Fitting a nanobody to a helix and strand of an actinomycete metallopeptidase family protein

The chemical problem at this site is a mixed surface: a helix that sets acidic side chains among hydrophobic ones, next to a strand with backbone groups available for hydrogen bonding. The target is a metallopeptidase family protein from Actinomycetes, and the binder is a 120-residue nanobody. All structures and binding outcomes here are computed, and none comes from an experiment.

Target: MRGPGVLPARLGTPALRTARERFDELVLDIVTEVDDRWQDRLGLVEYAVEDAPQIPDDWDPSTVPLSSLIRGSGARPTRLVLFRRPIEHRCETRSELEALVLTVVVEQVAELLGIDAAEVDPRYDAG

Starting nanobody: DVQLVESGGGLVQPGGSLRLSCAASGFIFIVEAEGWFRQAPGKEREFIGSILQDGGLIFYAVSEKGRFTISRDNSKNTLYLQMNSLRPEDTAVYYCAALNSIHISPPIYWGQGTLVTVSS

Folding the sequences together gives this model.
């Protein structure tokens, strides 16, 4: 193991990632796996997590978006945003969370590629 | 002897901008991603985002509608964090880090940090 013993004391908490870090890492793991499989066709994609979309106060809660996709143009890369609170709100277990994040990512990548979601990742229809 | 050196921190007014730099020096044995973290006093550390070394993916954990932008200049082996529309709650020590590609914690190497203070 290579010398990481220079971590600041506050960051060296012995236990665990924060809950936010766990969500971020889950999203990162999934987007990295999917992006790697399709990188030749996707090009550079920016992935981001935000807490919530901007929506009007009177918006129907059952239709709050889980993600936002902004197609790139010119020098601007495509940007896929996942909204953490809406996603978490729909899930009670870690397993449900993992499945929903995968579904959201795969469906958006499928739209970018113009192919069926089932073709993007074999785990997509495992539920 | 890998060193990561952050620079560009300082005092800035709300609404202002700063560009942080992270210069890497020495030999880097296994570095698959580079990223930014921050920690305000008394708060948990916060992962900001990362860029994979193959250049194929940028990830943002903290996104304020594009307020922060991560980039690299490969010719200078330098990682950047551009921060716009800064707010007092962005006050923190900012660290760059060398990361394993499949895990953001724990980092392989950290810089010593650069302080950003946002106050009027």
């Amino acid at each position: 193991m290579r010398g990481p013993g220079v971590l600041p004391a506050r960051l060296g908490t012995p236990a665990l990632r924060t809950a936010r870090e766990r969500f971020d890492e889950l999203v990162l793991d999934i987007v990295t796996e999917v992006d790697d499989r399709w990188q030749d066709r996707l090009g550079l994609v920016e992935y981001a997590v935000e807490d919530a979309p901007q929506i009007p106060d009177d918006w129907d809660p059952s239709t709050v978006p889980l993600s936002s996709l902004i197609r790139g143009s010119g020098a601007r890369p495509t940007r896929l945003v996942l909204f953490r609170r809406p996603i978490e709100h729909r899930c009670e277990t870690r397993s449900e969370l993992e499945a929903l994040v995968l579904t959201v990512v795969v469906e958006q990548v499928a739209e970018l590629l113009g192919i069926d979601a089932a073709e993007v990742d074999p785990r997509y229809d495992a539920g | 002897d890998v060193q990561l050196v952050e620079s560009g921190g300082g005092l800035v007014q709300p609404g202002g901008s700063l560009r942080l730099s992270c210069a890497a020096s020495g030999f880097i044995f296994i570095v698959e991603a580079e990223g930014w973290f921050r920690q305000a006093p008394g708060k948990e550390r916060e992962f900001i985002g990362s860029i994979l070394q193959d250049g194929g993916l940028i990830f943002y954990a903290v996104s304020e509608k594009g307020r922060f932008t991560i980039s690299r200049d490969n010719s200078k082996n330098t990682l950047y964090l551009q921060m716009n529309s800064l707010r007092p709650e962005d006050t923190a020590v900012y660290y760059c880090a060398a990361l394993n590609s499949i895990h953001i914690s724990p980092p392989i190497y950290w810089g010593q940090g650069t302080l950003v203070t946002v106050s009027s």

Numbering is sequential along each chain, with no antibody scheme. Initially, binder Leu57 and Phe59 in CDR2 contact both helix and strand, while binder Ile58 and Tyr60 pair with the strand's backbone. Each trial modifies the template, meaning the best design so far.

1. L57V shortens binder Leu57, which rests against target Val31, Thr32, Asp35 and Tyr47. The variant is likely to bind far less avidly than the template. No reliable pose emerges; valine may be too short to span the gap between helix and strand.

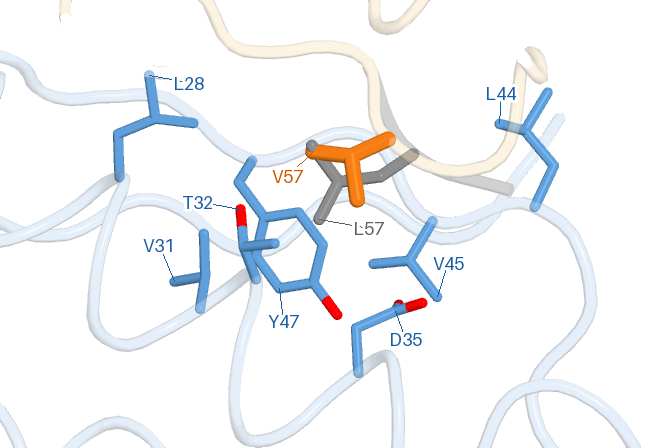
L57V, with the old side chain gray, the new one orange and target residues blue, including Val31, Thr32, Asp35 and Tyr47. Only one of the repeated predictions is pictured each time, with dashes for its possible hydrogen bonds; a bond that most other predictions lack is treated as absent in the text.

2. F59I removes the ring of binder Phe59, which contacts target Asp24, Val27, Leu28, Tyr47 and Val49. The variant is predicted to bind much worse. Its placement is uncertain, but a smaller, branched side chain probably fills this largely hydrophobic patch poorly.

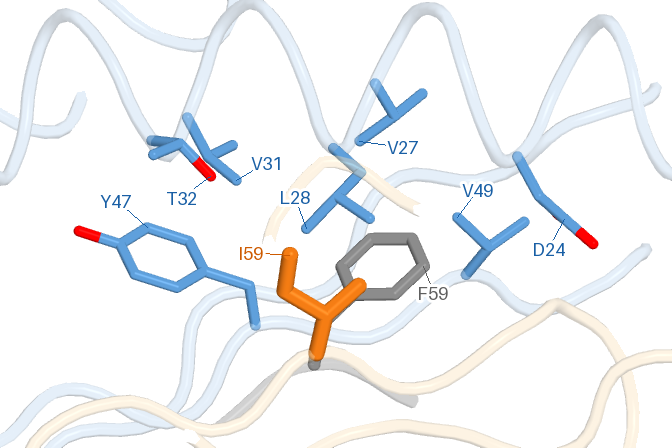
F59I overlaid on the earlier pose, near target Leu28, Tyr47 and Val49.

3. S105I replaces a CDR3 serine that only grazes target Arg17. Think of it as a predicted downgrade to binding. There is no dependable pose to explain why, though this position may prefer something small or polar.

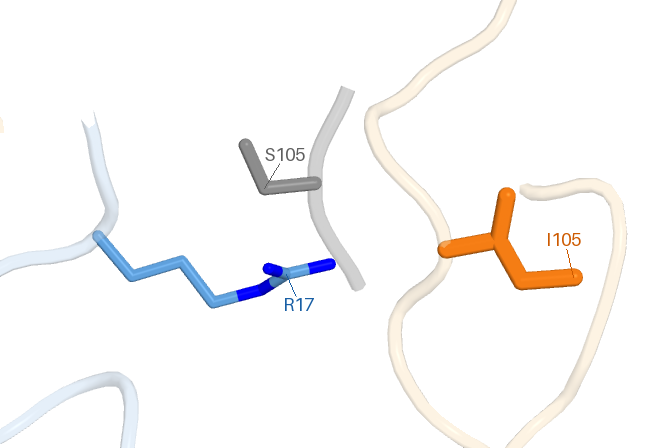
S105I overlaid on the earlier pose, beside target Arg17.

4. L57K puts a positive charge where binder Leu57 meets target Val31, Thr32, Asp35 and Tyr47. The predicted call is sharply reduced binding, with no convincing pose. Partly burying the charge probably costs more than pairing with Asp35 could repay.

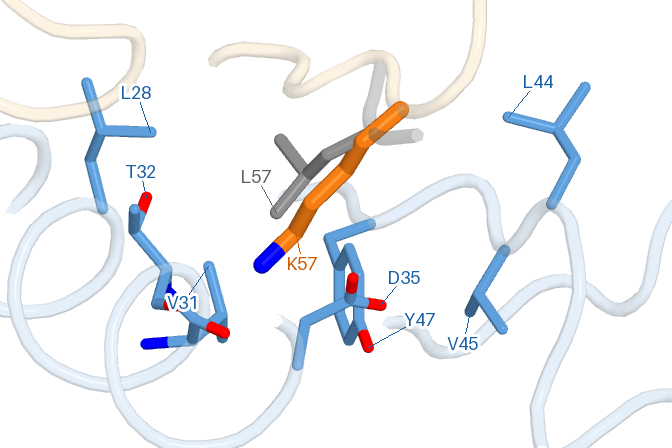
L57K overlaid on the earlier pose, near target Val31, Asp35 and Tyr47.

5. D54I/P107R changes binder Asp54 in CDR2, which skims target Gln39, and binder Pro107 in CDR3, which leans on target Leu7. According to the prediction, this variant binds worse than the template. Neither new residue can be placed reliably, and either could be responsible.

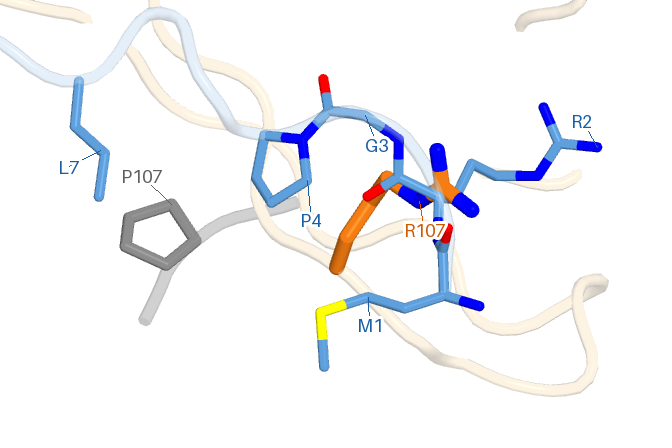
P107R overlaid on the earlier pose, near target Arg2, Pro4 and Leu7.

6. F59W/P107Y enlarges binder Phe59, in the patch around target Leu28 and Tyr47, and binder Pro107, against target Leu7. The variant is expected to bind far less avidly than the template, and it has no trustworthy pose. Tryptophan may crowd the patch, or losing proline may reshape CDR3; the pair leaves that open.

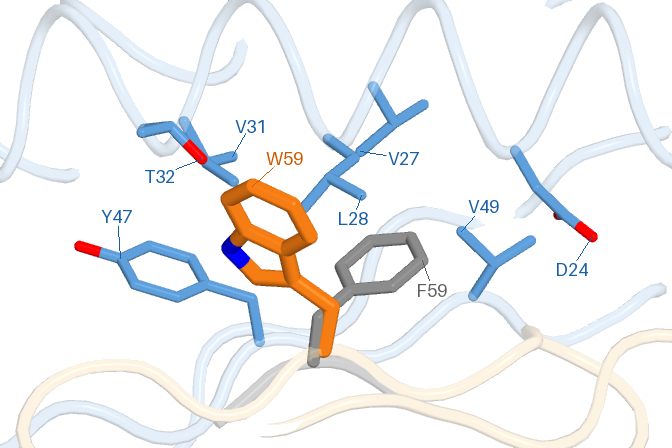
F59W overlaid on the earlier pose, near target Leu28, Tyr47 and Val49.

7. G55T adds a side chain to a CDR2 glycine that just reaches target Leu44. In the model, the variant binds worse. No clear pose results, but the loop may need a backbone conformation that is easy for glycine and awkward for threonine. The starting design remains the template.

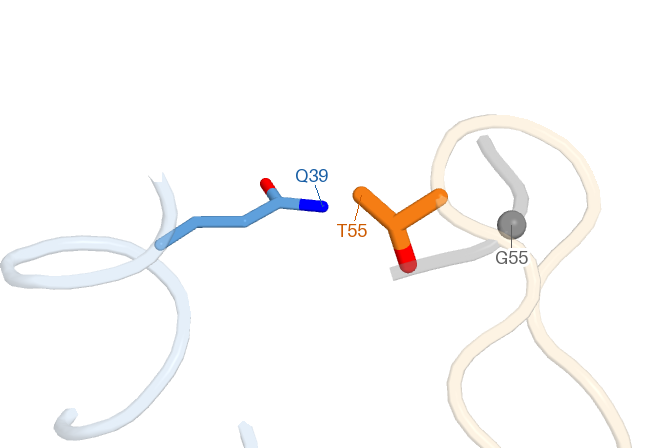
G55T overlaid on the earlier pose, beside target Gln39.

8. L52K/I102M changes two marginal contacts: binder Leu52 in CDR2 near target Thr32, and binder Ile102 in CDR3 near target Asp29. Think of the pair as a large upgrade to predicted binding; it becomes the template. Lys52 forms a salt bridge with target Asp36 and a hydrogen bond with target Gln39, while Met102 settles against target Leu28. Binder Leu57 loses contact with target Val31. Both replacements plausibly suit a helix that is part acidic and part hydrophobic, but their contributions cannot be separated.

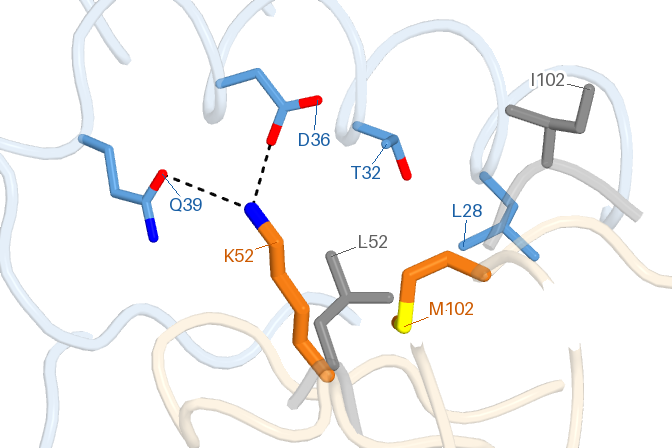
L52K/I102M with the old binder overlaid on the new pose, near target Leu28, Thr32, Asp36 and Gln39.

9. G56S/H103S changes binder Gly56 in CDR2, loosely adjacent to target Asp35, Gln39 and Gly43 through Val45, and binder His103 in CDR3, which lies against and hydrogen bonds to target Asp29. The predicted call is essentially unchanged binding, so the template stays. Ser56 hydrogen bonds to Gln39, while Ser103 merely brushes target Leu28. A gain and a loss may cancel, or both may matter little.

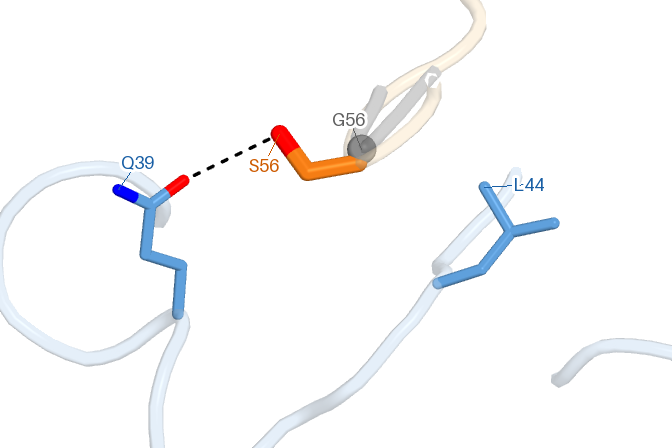
G56S beside target Gln39 and Leu44.

10. H103R replaces the same binder histidine facing target Asp29. According to the prediction, the variant binds about as well as the template, and it is not kept. Arg103 retains the contact and forms a salt bridge with Asp29. The costs of desolvating and ordering arginine may offset that attraction. Binder Phe37 also gains contact with target Leu11.

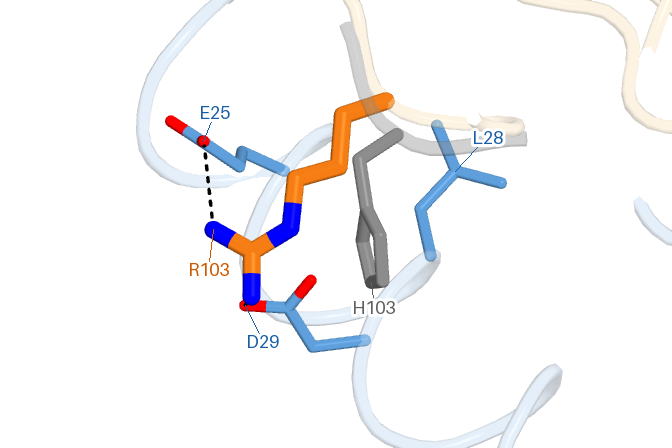
H103R near target Glu25, Leu28 and Asp29.

11. G55F/I58L changes binder Gly55, at the fringe of target Leu44, and binder Ile58, which contacts target Leu44 and Glu46 and shares backbone hydrogen bonds with target Val45 and Tyr47. The variant is likely to bind far less avidly than the template. Both positions keep their contacts, though binder Phe59 loses target Asp24, which hardly explains so large a drop. Given G55T, losing glycine is a reasonable suspect, but Leu58 may contribute.

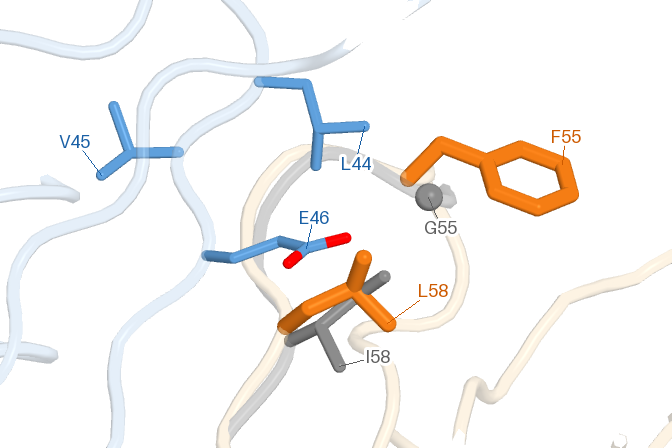
G55F/I58L near target Leu44, Val45 and Glu46.

12. I104Y puts an aromatic ring in CDR3 where binder Ile104 rests on target Asp24 and Glu25. The variant is predicted to bind worse. Tyr104 touches the same residues, and binder Lys65 gains contact with target Glu50, so the contacts do not explain the loss.

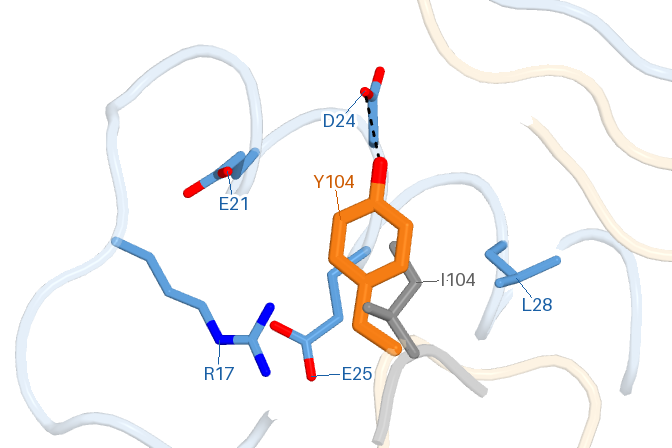
I104Y near target Glu21, Asp24, Glu25 and Leu28.

13. L57N swaps binder Leu57, now against target Asp35 and Tyr47, for a polar residue of similar size. Think of it as a large predicted downgrade. The complex has no well-defined pose, and an amide probably substitutes poorly for hydrocarbon beside the tyrosine ring.

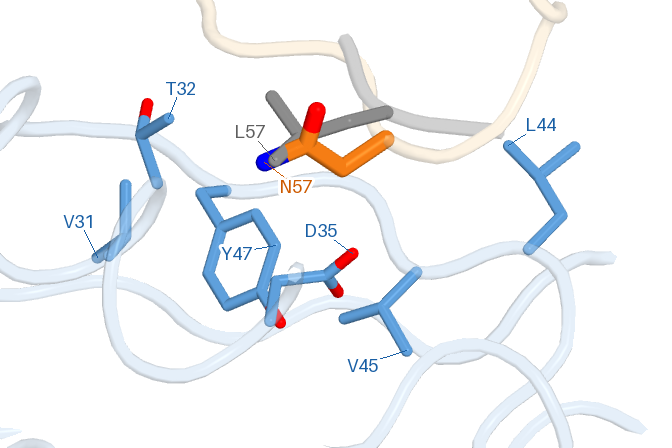
L57N near target Val31, Asp35 and Tyr47.

14. G56I adds bulk at binder Gly56, which has only glancing contacts around target Gln39 and Gly43. The predicted call is reduced binding. Ile56 does press against Gly43 and make a backbone hydrogen bond with target Val45. Strain from the bulky, branched residue may outweigh these gains, whereas the smaller serine appears tolerated in G56S/H103S.

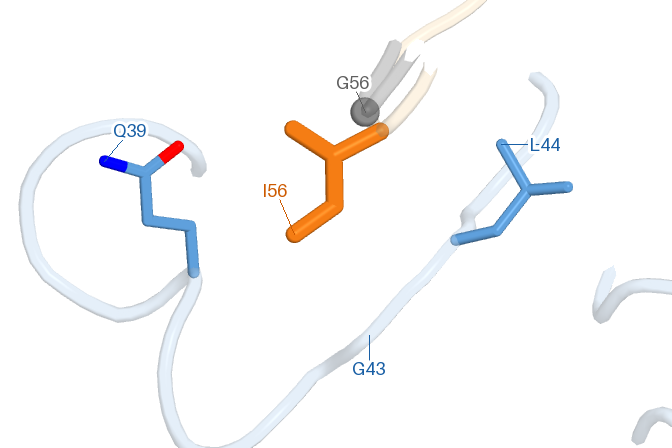
G56I near target Gln39, Gly43 and Leu44.

15. D54N removes the charge from binder Asp54, which now hydrogen bonds to target Gln39. According to the prediction, the variant binds better than the template, and it takes over that role. Asn54 keeps the hydrogen bond. The likely benefit is less repulsion from the acidic helix, with almost no change in shape.

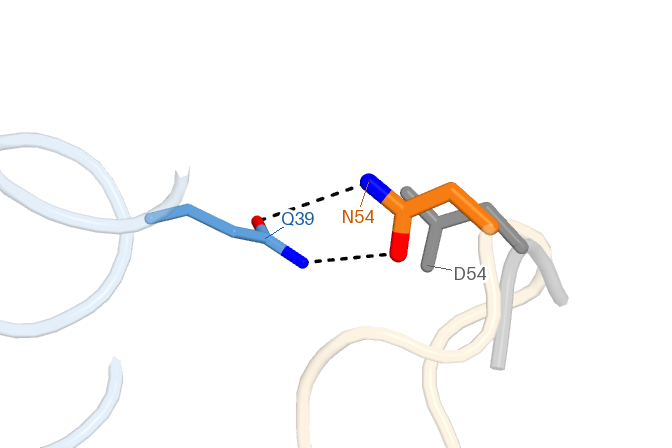
D54N beside target Gln39.

16. L57M gives binder position 57, where leucine touches target Asp35 and Tyr47, a longer, unbranched side chain. The variant is expected to bind more avidly than the template and is carried forward. Met57 keeps both contacts and also reaches target Val31 and Thr32, while binder Lys52 gains a salt bridge with Asp35. Methionine seems to supply the reach that valine lacks without the polarity of lysine or asparagine.

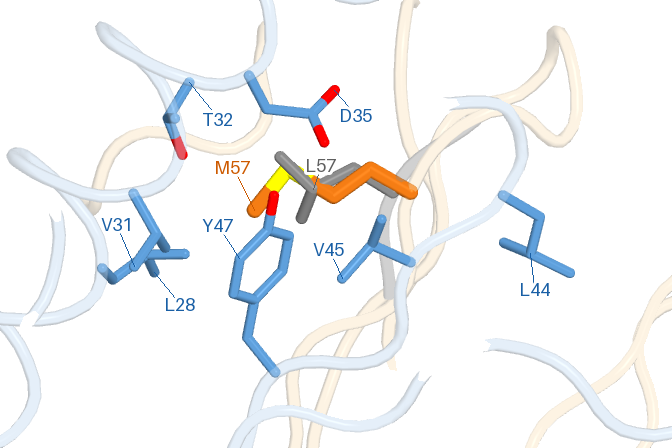
L57M near target Val31, Thr32, Asp35 and Tyr47.

17. E32Y replaces binder Glu32, a CDR1 residue with no consistent target contact. In the model, the variant binds about as well, and the template stays. Tyr32 also finds no lasting partner, which probably explains the indifference. Binder Arg45 gains contact with target Leu7 without evident benefit.

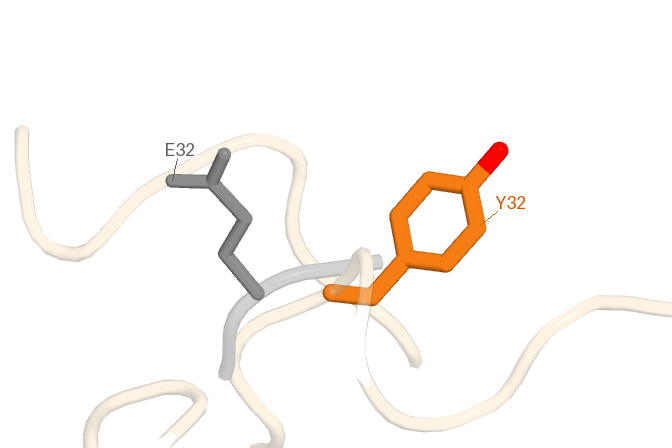
E32Y, with no target residue close enough to draw.

18. I58V trims binder Ile58, which lies against target Leu44 and Glu46 and pairs with the strand's backbone. Think of it as a neutral replacement for predicted binding; it is not adopted. Val58 loses Leu44 but keeps Glu46 and the backbone hydrogen bonds to target Val45 and Tyr47, suggesting that the Leu44 contact is dispensable.

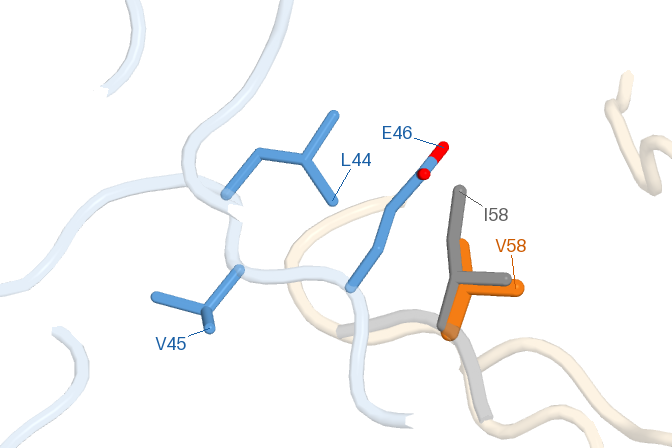
I58V near target Leu44, Val45 and Glu46.

The best design overall carries L52K/D54N/L57M/I102M. It is predicted to bind far better than the starting nanobody, with a confidently modelled interface.

Final nanobody: DVQLVESGGGLVQPGGSLRLSCAASGFIFIVEAEGWFRQAPGKEREFIGSIKQNGGMIFYAVSEKGRFTISRDNSKNTLYLQMNSLRPEDTAVYYCAALNSMHISPPIYWGQGTLVTVSS

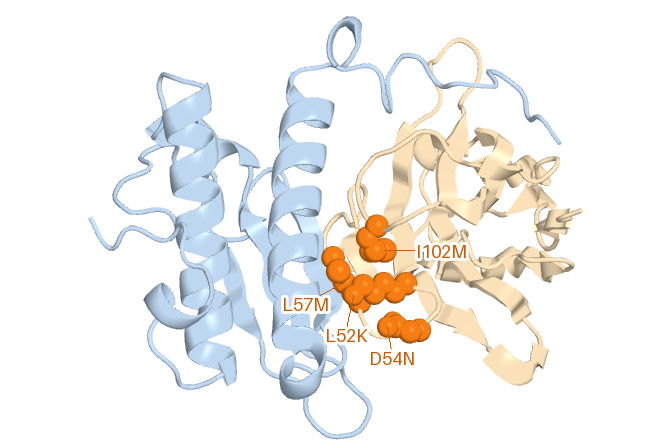
The whole final complex, with the target pale blue, the binder pale orange and side chains that differ from the start as orange spheres.

For this target, the predictions favor an interface built on binder positions 57 to 60. Position 57 wants a long, nonpolar side chain, with methionine the best of those tried. Phe59 covers target Leu28, Tyr47 and Val49, while isoleucine or valine at 58 joins Tyr60 in pairing with the target strand.

Along the helix, they favor binder Lys52 facing target Asp35 and Asp36, tested only together with binder Met102, which finally rests on target Thr32. They also favor a neutral hydrogen-bonding residue at binder position 54. In CDR3, histidine or arginine serves at 103, and isoleucine is preferred to tyrosine at 104.

In the binder, the predictions argue against short, polar or charged residues at 57, isoleucine at 56, 59 or 105, and giving up Gly55. Pro107 is safest left alone, although it is changed only in pairs. An extra contact is not enough by itself to improve predicted binding.